# Fitting a helical minibinder to a Bacillales transcriptional regulator

A protein surface that mixes nonpolar, polar and charged groups is awkward to bind. Covering its hydrophobic side chains releases water, but covering the others costs energy unless the binder supplies new partners. That was the problem at this site on a helix-turn-helix transcriptional regulator from Bacillales, which was paired with a 74-residue minibinder.

Target sequence, possibly one domain of the protein: MTTTDGEFLTLEEAAEQLGVSKSTLNTYIKQGLETVNISSQPQISKHTIELLKNPVECIRMQINFQEQYLRNQSPEERLSEINEKLSELQIKYNSSSFDEAFKDFNGDSMEDPYDYYLWRDLEEEKEEFDNRHY

Starting binder: SSNRRRRRYNRALSAIYKFILLDYAKKKLKEHPEEFSEEEIKELKKLVEELEKVSDEKVDRQIEIMKKILDILQ

The two are predicted to dock like this:
Amino acid sequence: MTTTDGEFLTLEEAAEQLGVSKSTLNTYIKQGLETVNISSQPQISKHTIELLKNPVECIRMQINFQEQYLRNQSPEERLSEINEKLSELQIKYNSSSFDEAFKDFNGDSMEDPYDYYLWRDLEEEKEEFDNRHY
Amino acid sequence: SSNRRRRRYNRALSAIYKFILLDYAKKKLKEHPEEFSEEEIKELKKLVEELEKVSDEKVDRQIEIMKKILDILQ
Repeated sequence: MTTTDGEFLTLEEAAEQLGVSKSTLNTYIKQGLETVNISSQPQISKHTIELLKNPVECIRMQINFQEQYLRNQSPEERLSEINEKLSELQIKYNSSSFDEAFKDFNGDSMEDPYDYYLWRDLEEEKEEFDNRHY
Repeated sequence: SSNRRRRRYNRALSAIYKFILLDYAKKKLKEHPEEFSEEEIKELKKLVEELEKVSDEKVDRQIEIMKKILDILQ
């Protein structure tokens, strides 16, 4: 229906147009740069690549957008974000309960406490939404 | 629906743009240092190092540092 030449670029074409190595482009993909499989090959929107060619302007615009998002985030949107992050943690630890996931937490040097405090803080913030005071 | 797309977009945006900005700043420092004053070079190097060490959790701090980098790069 709508695909024209150049709407999507192969990874090689995208890396060439951005002036980065394929290794660098793969890092961007790992960090969330969207790809679409076309003929069993991952490809990237040409529109996205055009935006990234001017990284300073593009990033400044995206930062301003992110700041407005944070400043204007509704309570419902924040709660939805909290639940999404909790869902990711629940999958990672194969548990729906913070207390169950960390019932034997004792500071093993091989364990990363980052997720413990993140999950705790998210649960506390979620509880505040459920128990709003006036 | 649109809230799900916006939330996914914001997560991807934050992570990828940090890496892109770091790569771009390092390239500028290496290939075109003459575009900056000595004070700007020193500050830019400091900011790049700091941004590399800021945890993913500290989004406001990442944005603060990225904005300072962008102001130098124009």

All structures here were predicted, and every binding outcome came from scoring those models, with nothing measured.

The starting binder laid helices 1 and 3 across a hydrophobic patch that included target P55, V56, I59 and I63, with helix 1 also reaching target Y28 and Q31. A script made each mutant from the best design so far, which also served as its comparison. Below, the target's residues are labelled as such, and all others belong to the binder.

## The two helices and the hydrophobic patch

The first mutant combined R7M, D23G, E57D and L70F. R7 had no consistent partner, D23 hydrogen-bonded to target Y28, E57 grazed target L118, and L70 nestled against target V56, I59 and R60. The mutant was predicted to bind far more weakly, and no reliable complex emerged. Glycine may have loosened helix 1, or phenylalanine may have crowded the patch, but the effects could not be separated.

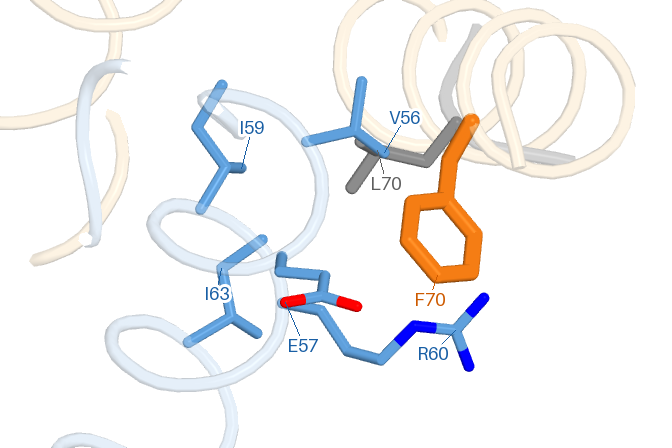
L70F near target V56, I59, R60 and I63, with the old side chain gray, the new one orange and target residues blue. Dashes in these pictures mark polar contacts in a single prediction; the text goes by what most predictions agree on, which may be fewer bonds.

Next came F19Q with Q74E. F19 had rested against target T27, Y28 and Q31, while the C-terminal Q74 only brushed target V56. The pair was predicted to improve binding and became the best design so far. Q19 kept the contact with target Y28, and E74 still brushed target V56. An amide may suit the rather polar surroundings of position 19, and later models paired E74 with target R60, so either substitution could have helped.

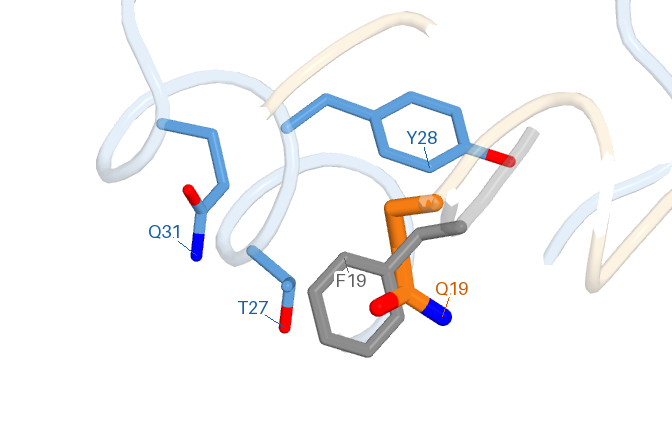
F19Q beside target T27, Y28 and Q31.

Y24N replaced a helix 1 ring that lay against target P55. It was computed to be strongly unfavorable, leaving the binder without a dependable placement. Aromatic rings stack well on proline, and a short amide probably could not provide the same cover.

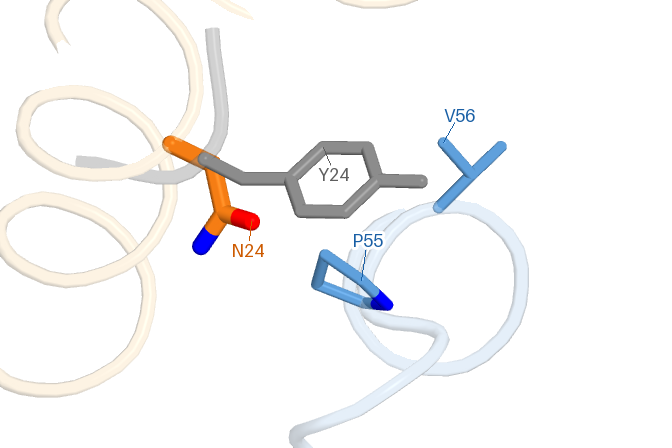
Y24N beside target P55 and V56.

On helix 3, K67R altered a lysine that leaned on target I63 and formed a salt bridge with target E67. Predicted binding was essentially unchanged, so lysine stayed. Arginine kept both interactions and added a hydrogen bond to target N64, which may have been worth little in competition with water.

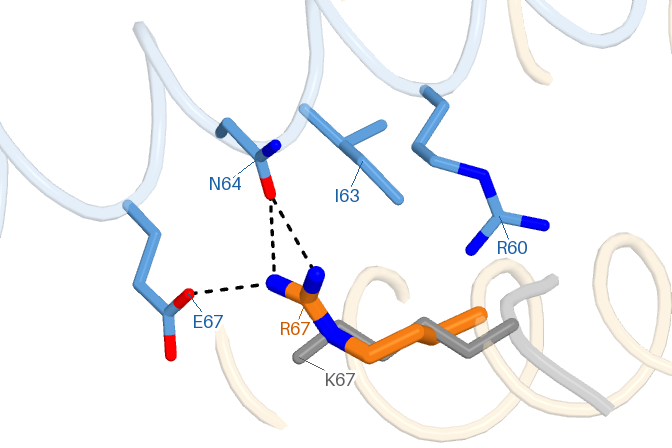
K67R among target R60, I63, N64 and E67.

A15G, L21I, D23L and L70V arrived together. A15 had touched target Q31, L21 sat against target I59, D23 bonded to target Y28, and L70 covered target V56, I59 and R60. This mutant was predicted to bind more weakly. The binder shifted, G15 lost contact, L23 met target Y28 without a hydrogen bond, and V70 no longer reached target R60, although I21 held its place. These losses, perhaps with glycine's poor fit in a helix, apparently outweighed a new salt bridge from R4 to target E124.

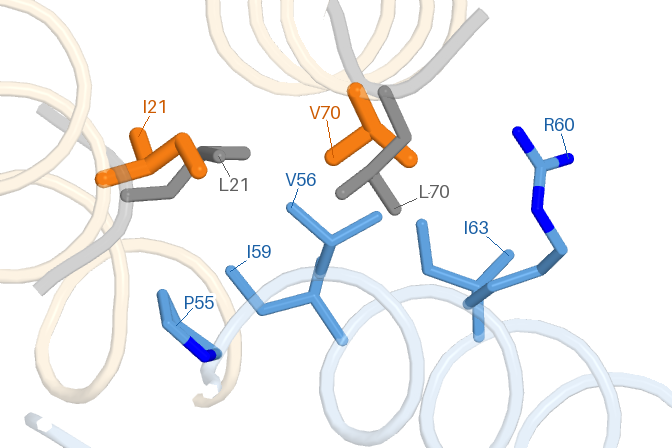
L70V and L21I near target P55, V56, I59, R60 and I63.

## Along the face of helix 1

Q19R lengthened a side chain that rested on target Y28. It was computed to be about neutral and was not kept. Arginine reached target Q31 as well but formed no salt bridge, suggesting that this position accepted different polar residues.

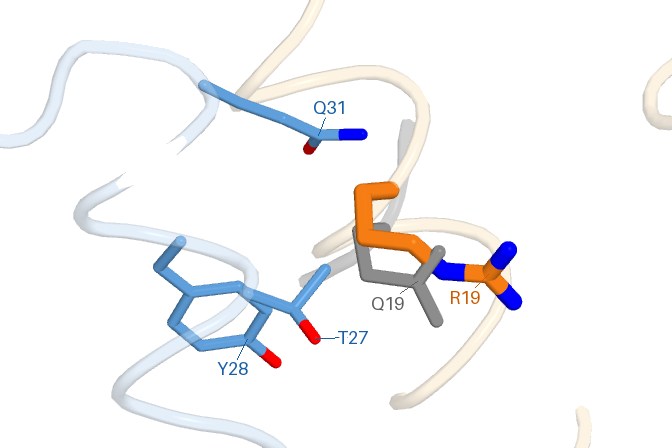
Q19R beside target T27, Y28 and Q31.

R7H and D23W changed an arginine then touching target Y69 and the aspartate bonded to target Y28. Together they were predicted to impair binding. H7 found no regular partner, while W23 lay against target V20 and gave up the bond to the tyrosine. Either histidine's shorter reach or the missing hydrogen bond could have been responsible.

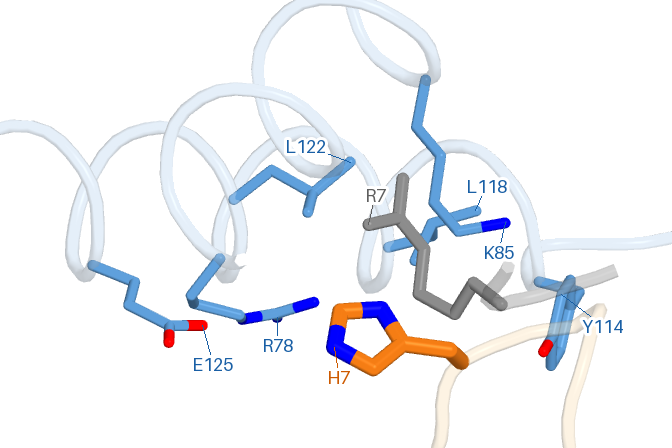
R7H, with the old binder overlaid on the new pose, near target R78, K85, Y114, L118, L122 and E125.

I16Q put an amide where isoleucine had met target Q31 and L33. Binding was predicted to be much weaker, and the model could not settle on a complex. The likely cost was burying a polar group in a spot suited to hydrocarbon.

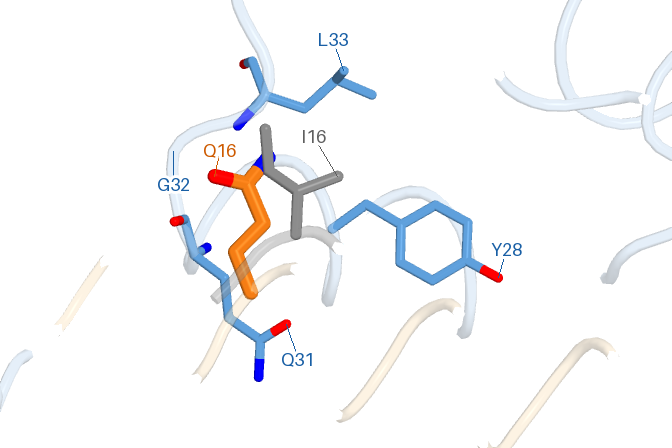
I16Q among target Y28, Q31, G32 and L33.

Y17F removed the hydroxyl from a ring lying against target C58, I59 and Q62. Predicted binding hardly moved, and tyrosine was retained. Phenylalanine touched the same residues, so the ring seemed to matter more than its hydroxyl.

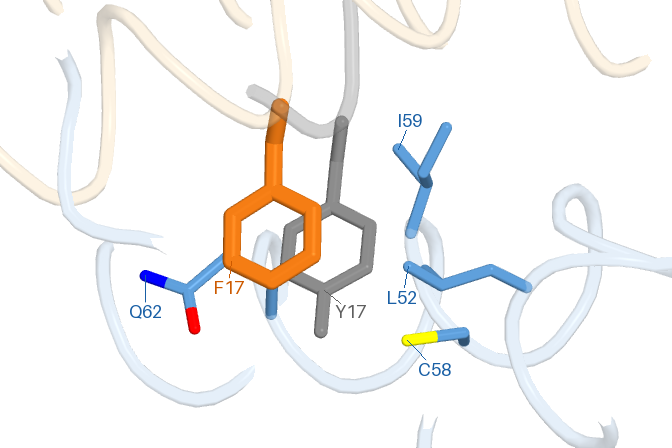
Y17F beside target L52, C58, I59 and Q62.

I16V trimmed a carbon from the isoleucine beside target Q31 and L33. This mutant was predicted to bind more tightly and took over as the best design so far. V16 contacted target Y28 and Q31, and D23 now nestled against target Y28 as well as bonding to it. Unlike glutamine, valine kept the position nonpolar, and its smaller size may have let the helix sit closer.

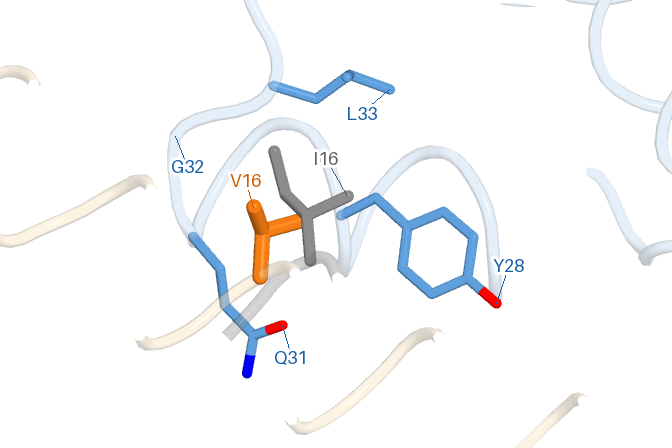
I16V among target Y28, Q31, G32 and L33.

## The loops and helix ends

The next mutant carried A15S, K58D, L70A and E74Q. A15 grazed target Q31, K58 touched target D121, L70 covered target V56, I59 and R60, and E74 formed a salt bridge with that arginine. The set was computed to be highly unfavorable. In the displaced binder, S15 still grazed its neighbor, D58 lost contact, A70 held only target R60, and Q74 could not form the salt bridge. Uncovered hydrophobic surface and poorer charge matching probably both contributed.

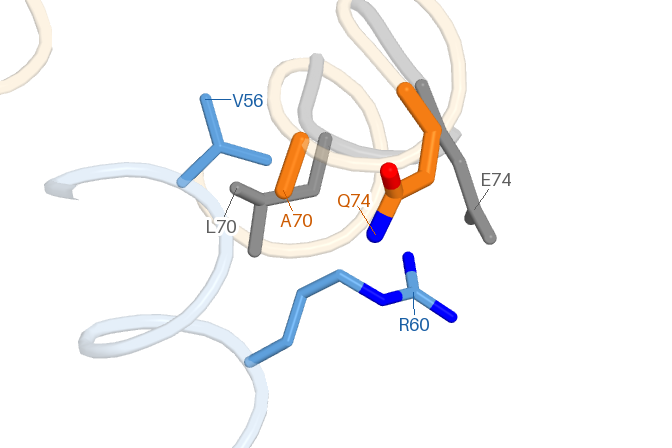
L70A and E74Q near target V56 and R60, with the old binder overlaid on the new pose.

R4A removed an arginine near the start of helix 1 that had no lasting partner. It made no appreciable difference to predicted binding and was dropped. A4 skimmed target E84 and N10 slipped off target Y69, but in this arrangement the arginine apparently had little to lose.

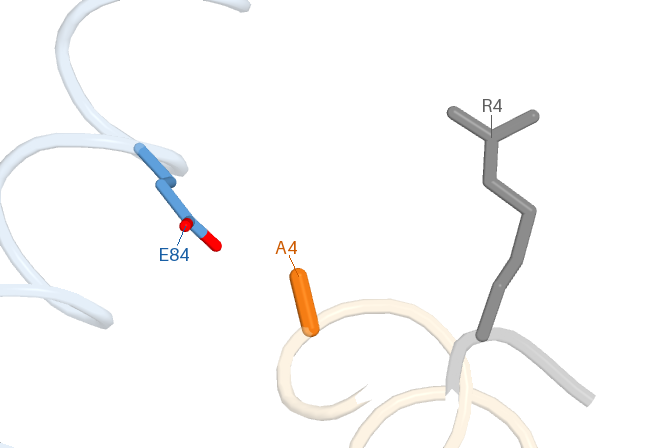
R4A near target E84, with the old binder overlaid on the new pose.

D23Q, Y24K, D60F and I63F touched both helices. D23 had engaged target Y28, Y24 covered target P55, D60 brushed target L70, and I63 met target I63 and E67. They were predicted to impair binding severely, and no credible complex formed. Losing the ring at 24 echoed Y24N, though the added bulk on helix 3 could also have interfered.

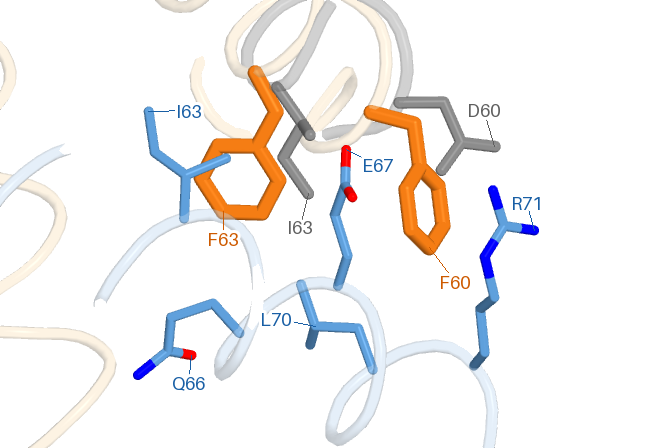
I63F and D60F near target I63, Q66, E67, L70 and R71.

Another mutant joined A15R, Y24H, K45E and D56M. A15 and D56 had only skimmed target Q31 and Y114, respectively, Y24 lay on target P55, and K45 on helix 2 stayed clear of the target. The combination was computed to be favorable, making it the best design so far.

R15 now stretched along target Q31 and Y114 to a salt bridge with target D112, and M56 settled against target P113 and Y114. H24 kept a ring on target P55, while E45 remained unengaged. The binder also moved, bringing R4 to target E124 and the S1 backbone to target E128, while V16 left target Y28 and Q31. The longer side chains at 15 and 56 plausibly enlarged the interface, though no substitution was tested alone.

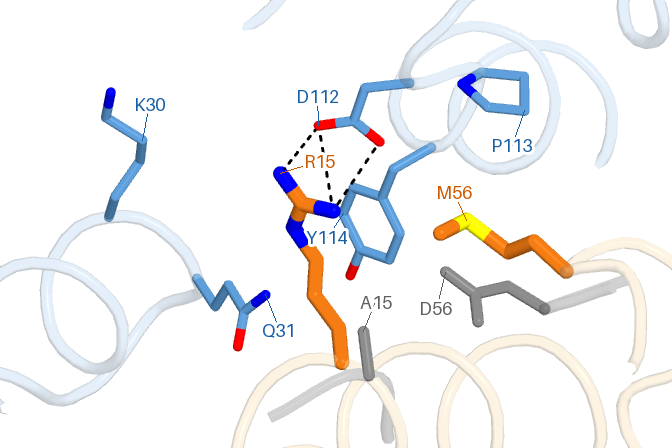
A15R and D56M near target K30, Q31, D112, P113 and Y114, with the old binder overlaid on the new pose.

## The charged rim and its neighbors

R4I and R15Q removed arginines that by now formed salt bridges, R4 with target E124 and E128 and R15 with target D112. The resulting mutant was predicted to bind far more weakly. I4 lost touch with the target, Q15 merely brushed target Q31, and the shifted binder released R5 from target L70. Neutral side chains presumably could not hold the acidic surface. The earlier R4A result did not clear position 4, since that arginine had then been unpaired.

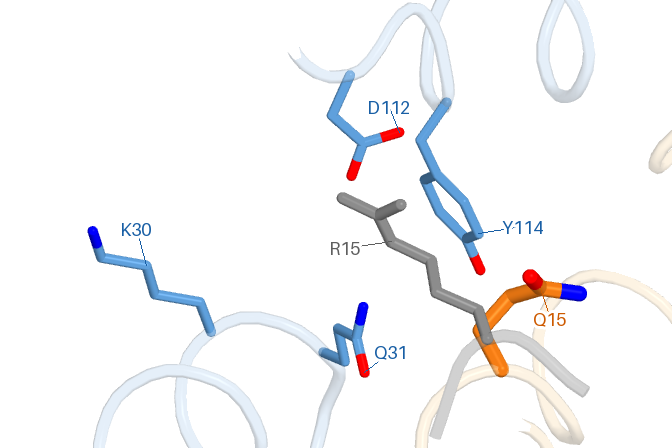
R15Q near target K30, Q31, D112 and Y114.

R7K, Y9F, Y17F and L73I were each chemically conservative. R7 paired with target D121, and Y9 lay among target Q66, Y69 and L70 while hydrogen-bonding to target E81. Y17 sat against target C58, I59 and Q62, and L73 against target V56. The set was computed to be very unfavorable, with no trustworthy binding arrangement. Y17F alone had been neutral in an earlier design, so suspicion fell on the others, including the loss of the Y9 hydroxyl.

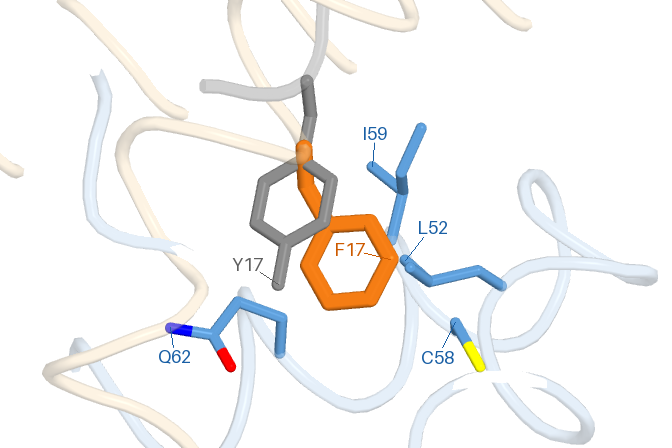
Y17F among target L52, C58, I59 and Q62.

D23N and M56D changed the aspartate bonded to target Y28 and the methionine against target P113 and Y114. They were predicted to impair binding greatly. N23 kept the hydrogen bond, but D56 only skimmed target Y114. The binder moved, separating R4 from target E124 and bringing R11 near the like charge of target K85. Losing methionine's nonpolar cover was a plausible cause, though D23N may have shared the blame.

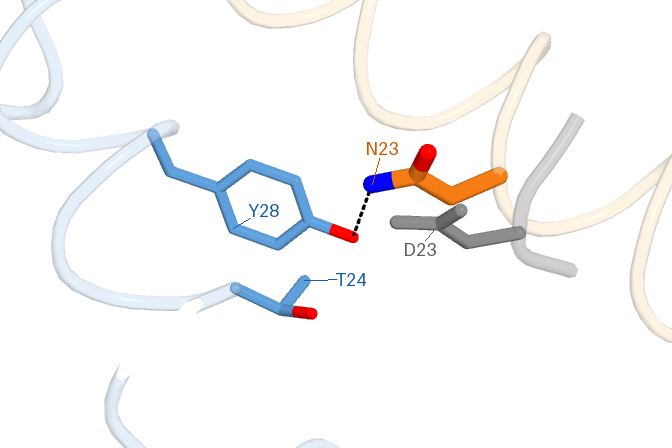
D23N beside target T24 and Y28.

K58E reversed the charge of a loop residue that no longer contacted the target. Predicted binding stayed about level, and the substitution was not adopted. E58 was equally unengaged, probably facing water, and only minor contacts changed elsewhere.

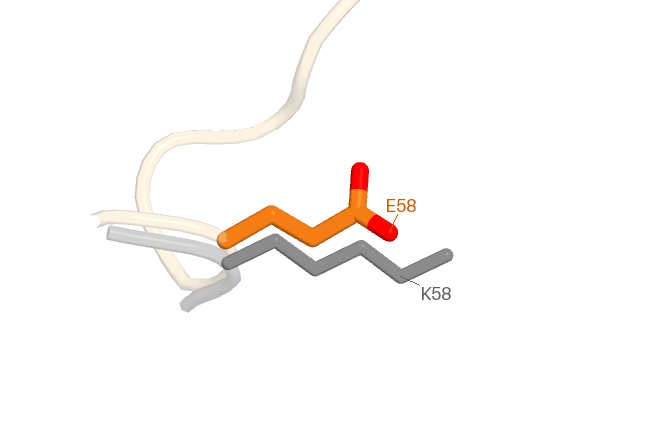
K58E, with no target residue close enough to be drawn.

R5K, R15K, Y17L and E74D preserved every charge. R5 had hydrogen-bonded to target Q73 and the backbone of target L70, R15 paired with target D112, Y17 covered target C58, I59 and Q62, and E74 paired with target R60. Much weaker binding was predicted, and the complex could not be modelled with confidence. Charge alone seemed insufficient: lysine offers fewer hydrogen bonds than arginine, aspartate reaches less far than glutamate, and leucine lacks a ring.

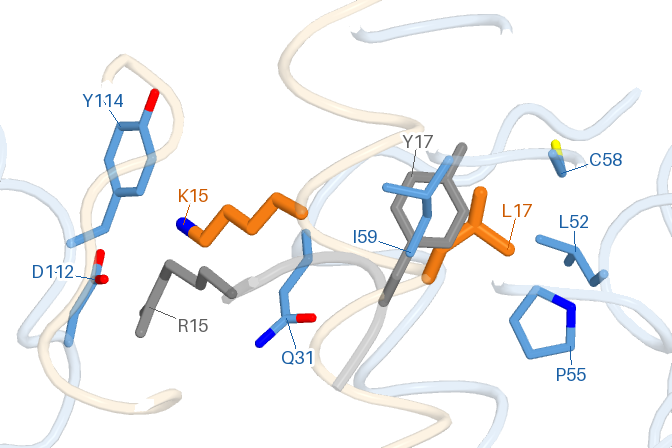
Y17L and R15K near target Q31, L52, P55, C58, I59, D112 and Y114.

## The whole interface

The best design overall carried A15R, I16V, F19Q, Y24H, K45E, D56M and Q74E. It was predicted to bind far more tightly than the starting binder, with a confidently modelled interface.

Final binder: SSNRRRRRYNRALSRVYKQILLDHAKKKLKEHPEEFSEEEIKELEKLVEELEKVSMEKVDRQIEIMKKILDILE

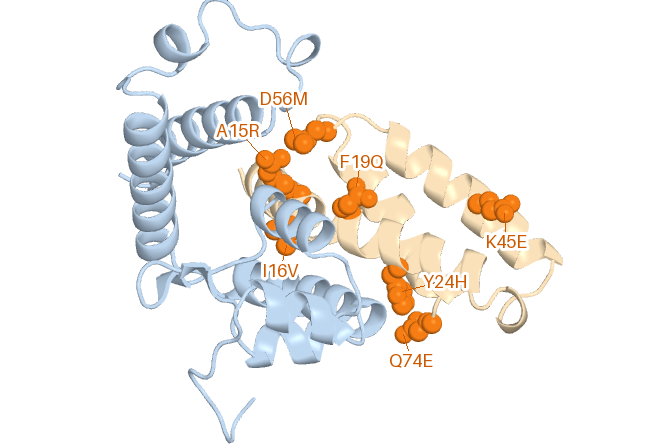
The final complex, with the target pale blue, the binder pale orange and side chains that differ from the start as orange spheres.

The predictions favored nonpolar cover over the patch from target L52 to I63, supplied by L13, Y17, I20, L21, L70 and L73. Position 24 did best with a ring against target P55, and position 16 with a small hydrophobic side chain. Beside target Y28, position 19 accepted glutamine or arginine, while the leading designs all kept D23 and its hydrogen bond.

Around this center, the models favored long, charge-matched side chains. R4, R7, R8, R11 and R15 reached the target's acidic residues, while D71 and E74 paired with target R60. Y9 offered a hydroxyl to target E81, and M56 covered target P113 and Y114. Evidence for these positions came from modelled contacts and combined substitutions, so their individual value remained uncertain.

The clearest things to avoid, by these predictions, were glutamine at 16 and asparagine at 24. More tentatively, the predictions argued against resizing L70, returning aspartate to 56, or replacing paired arginines with shorter or neutral side chains.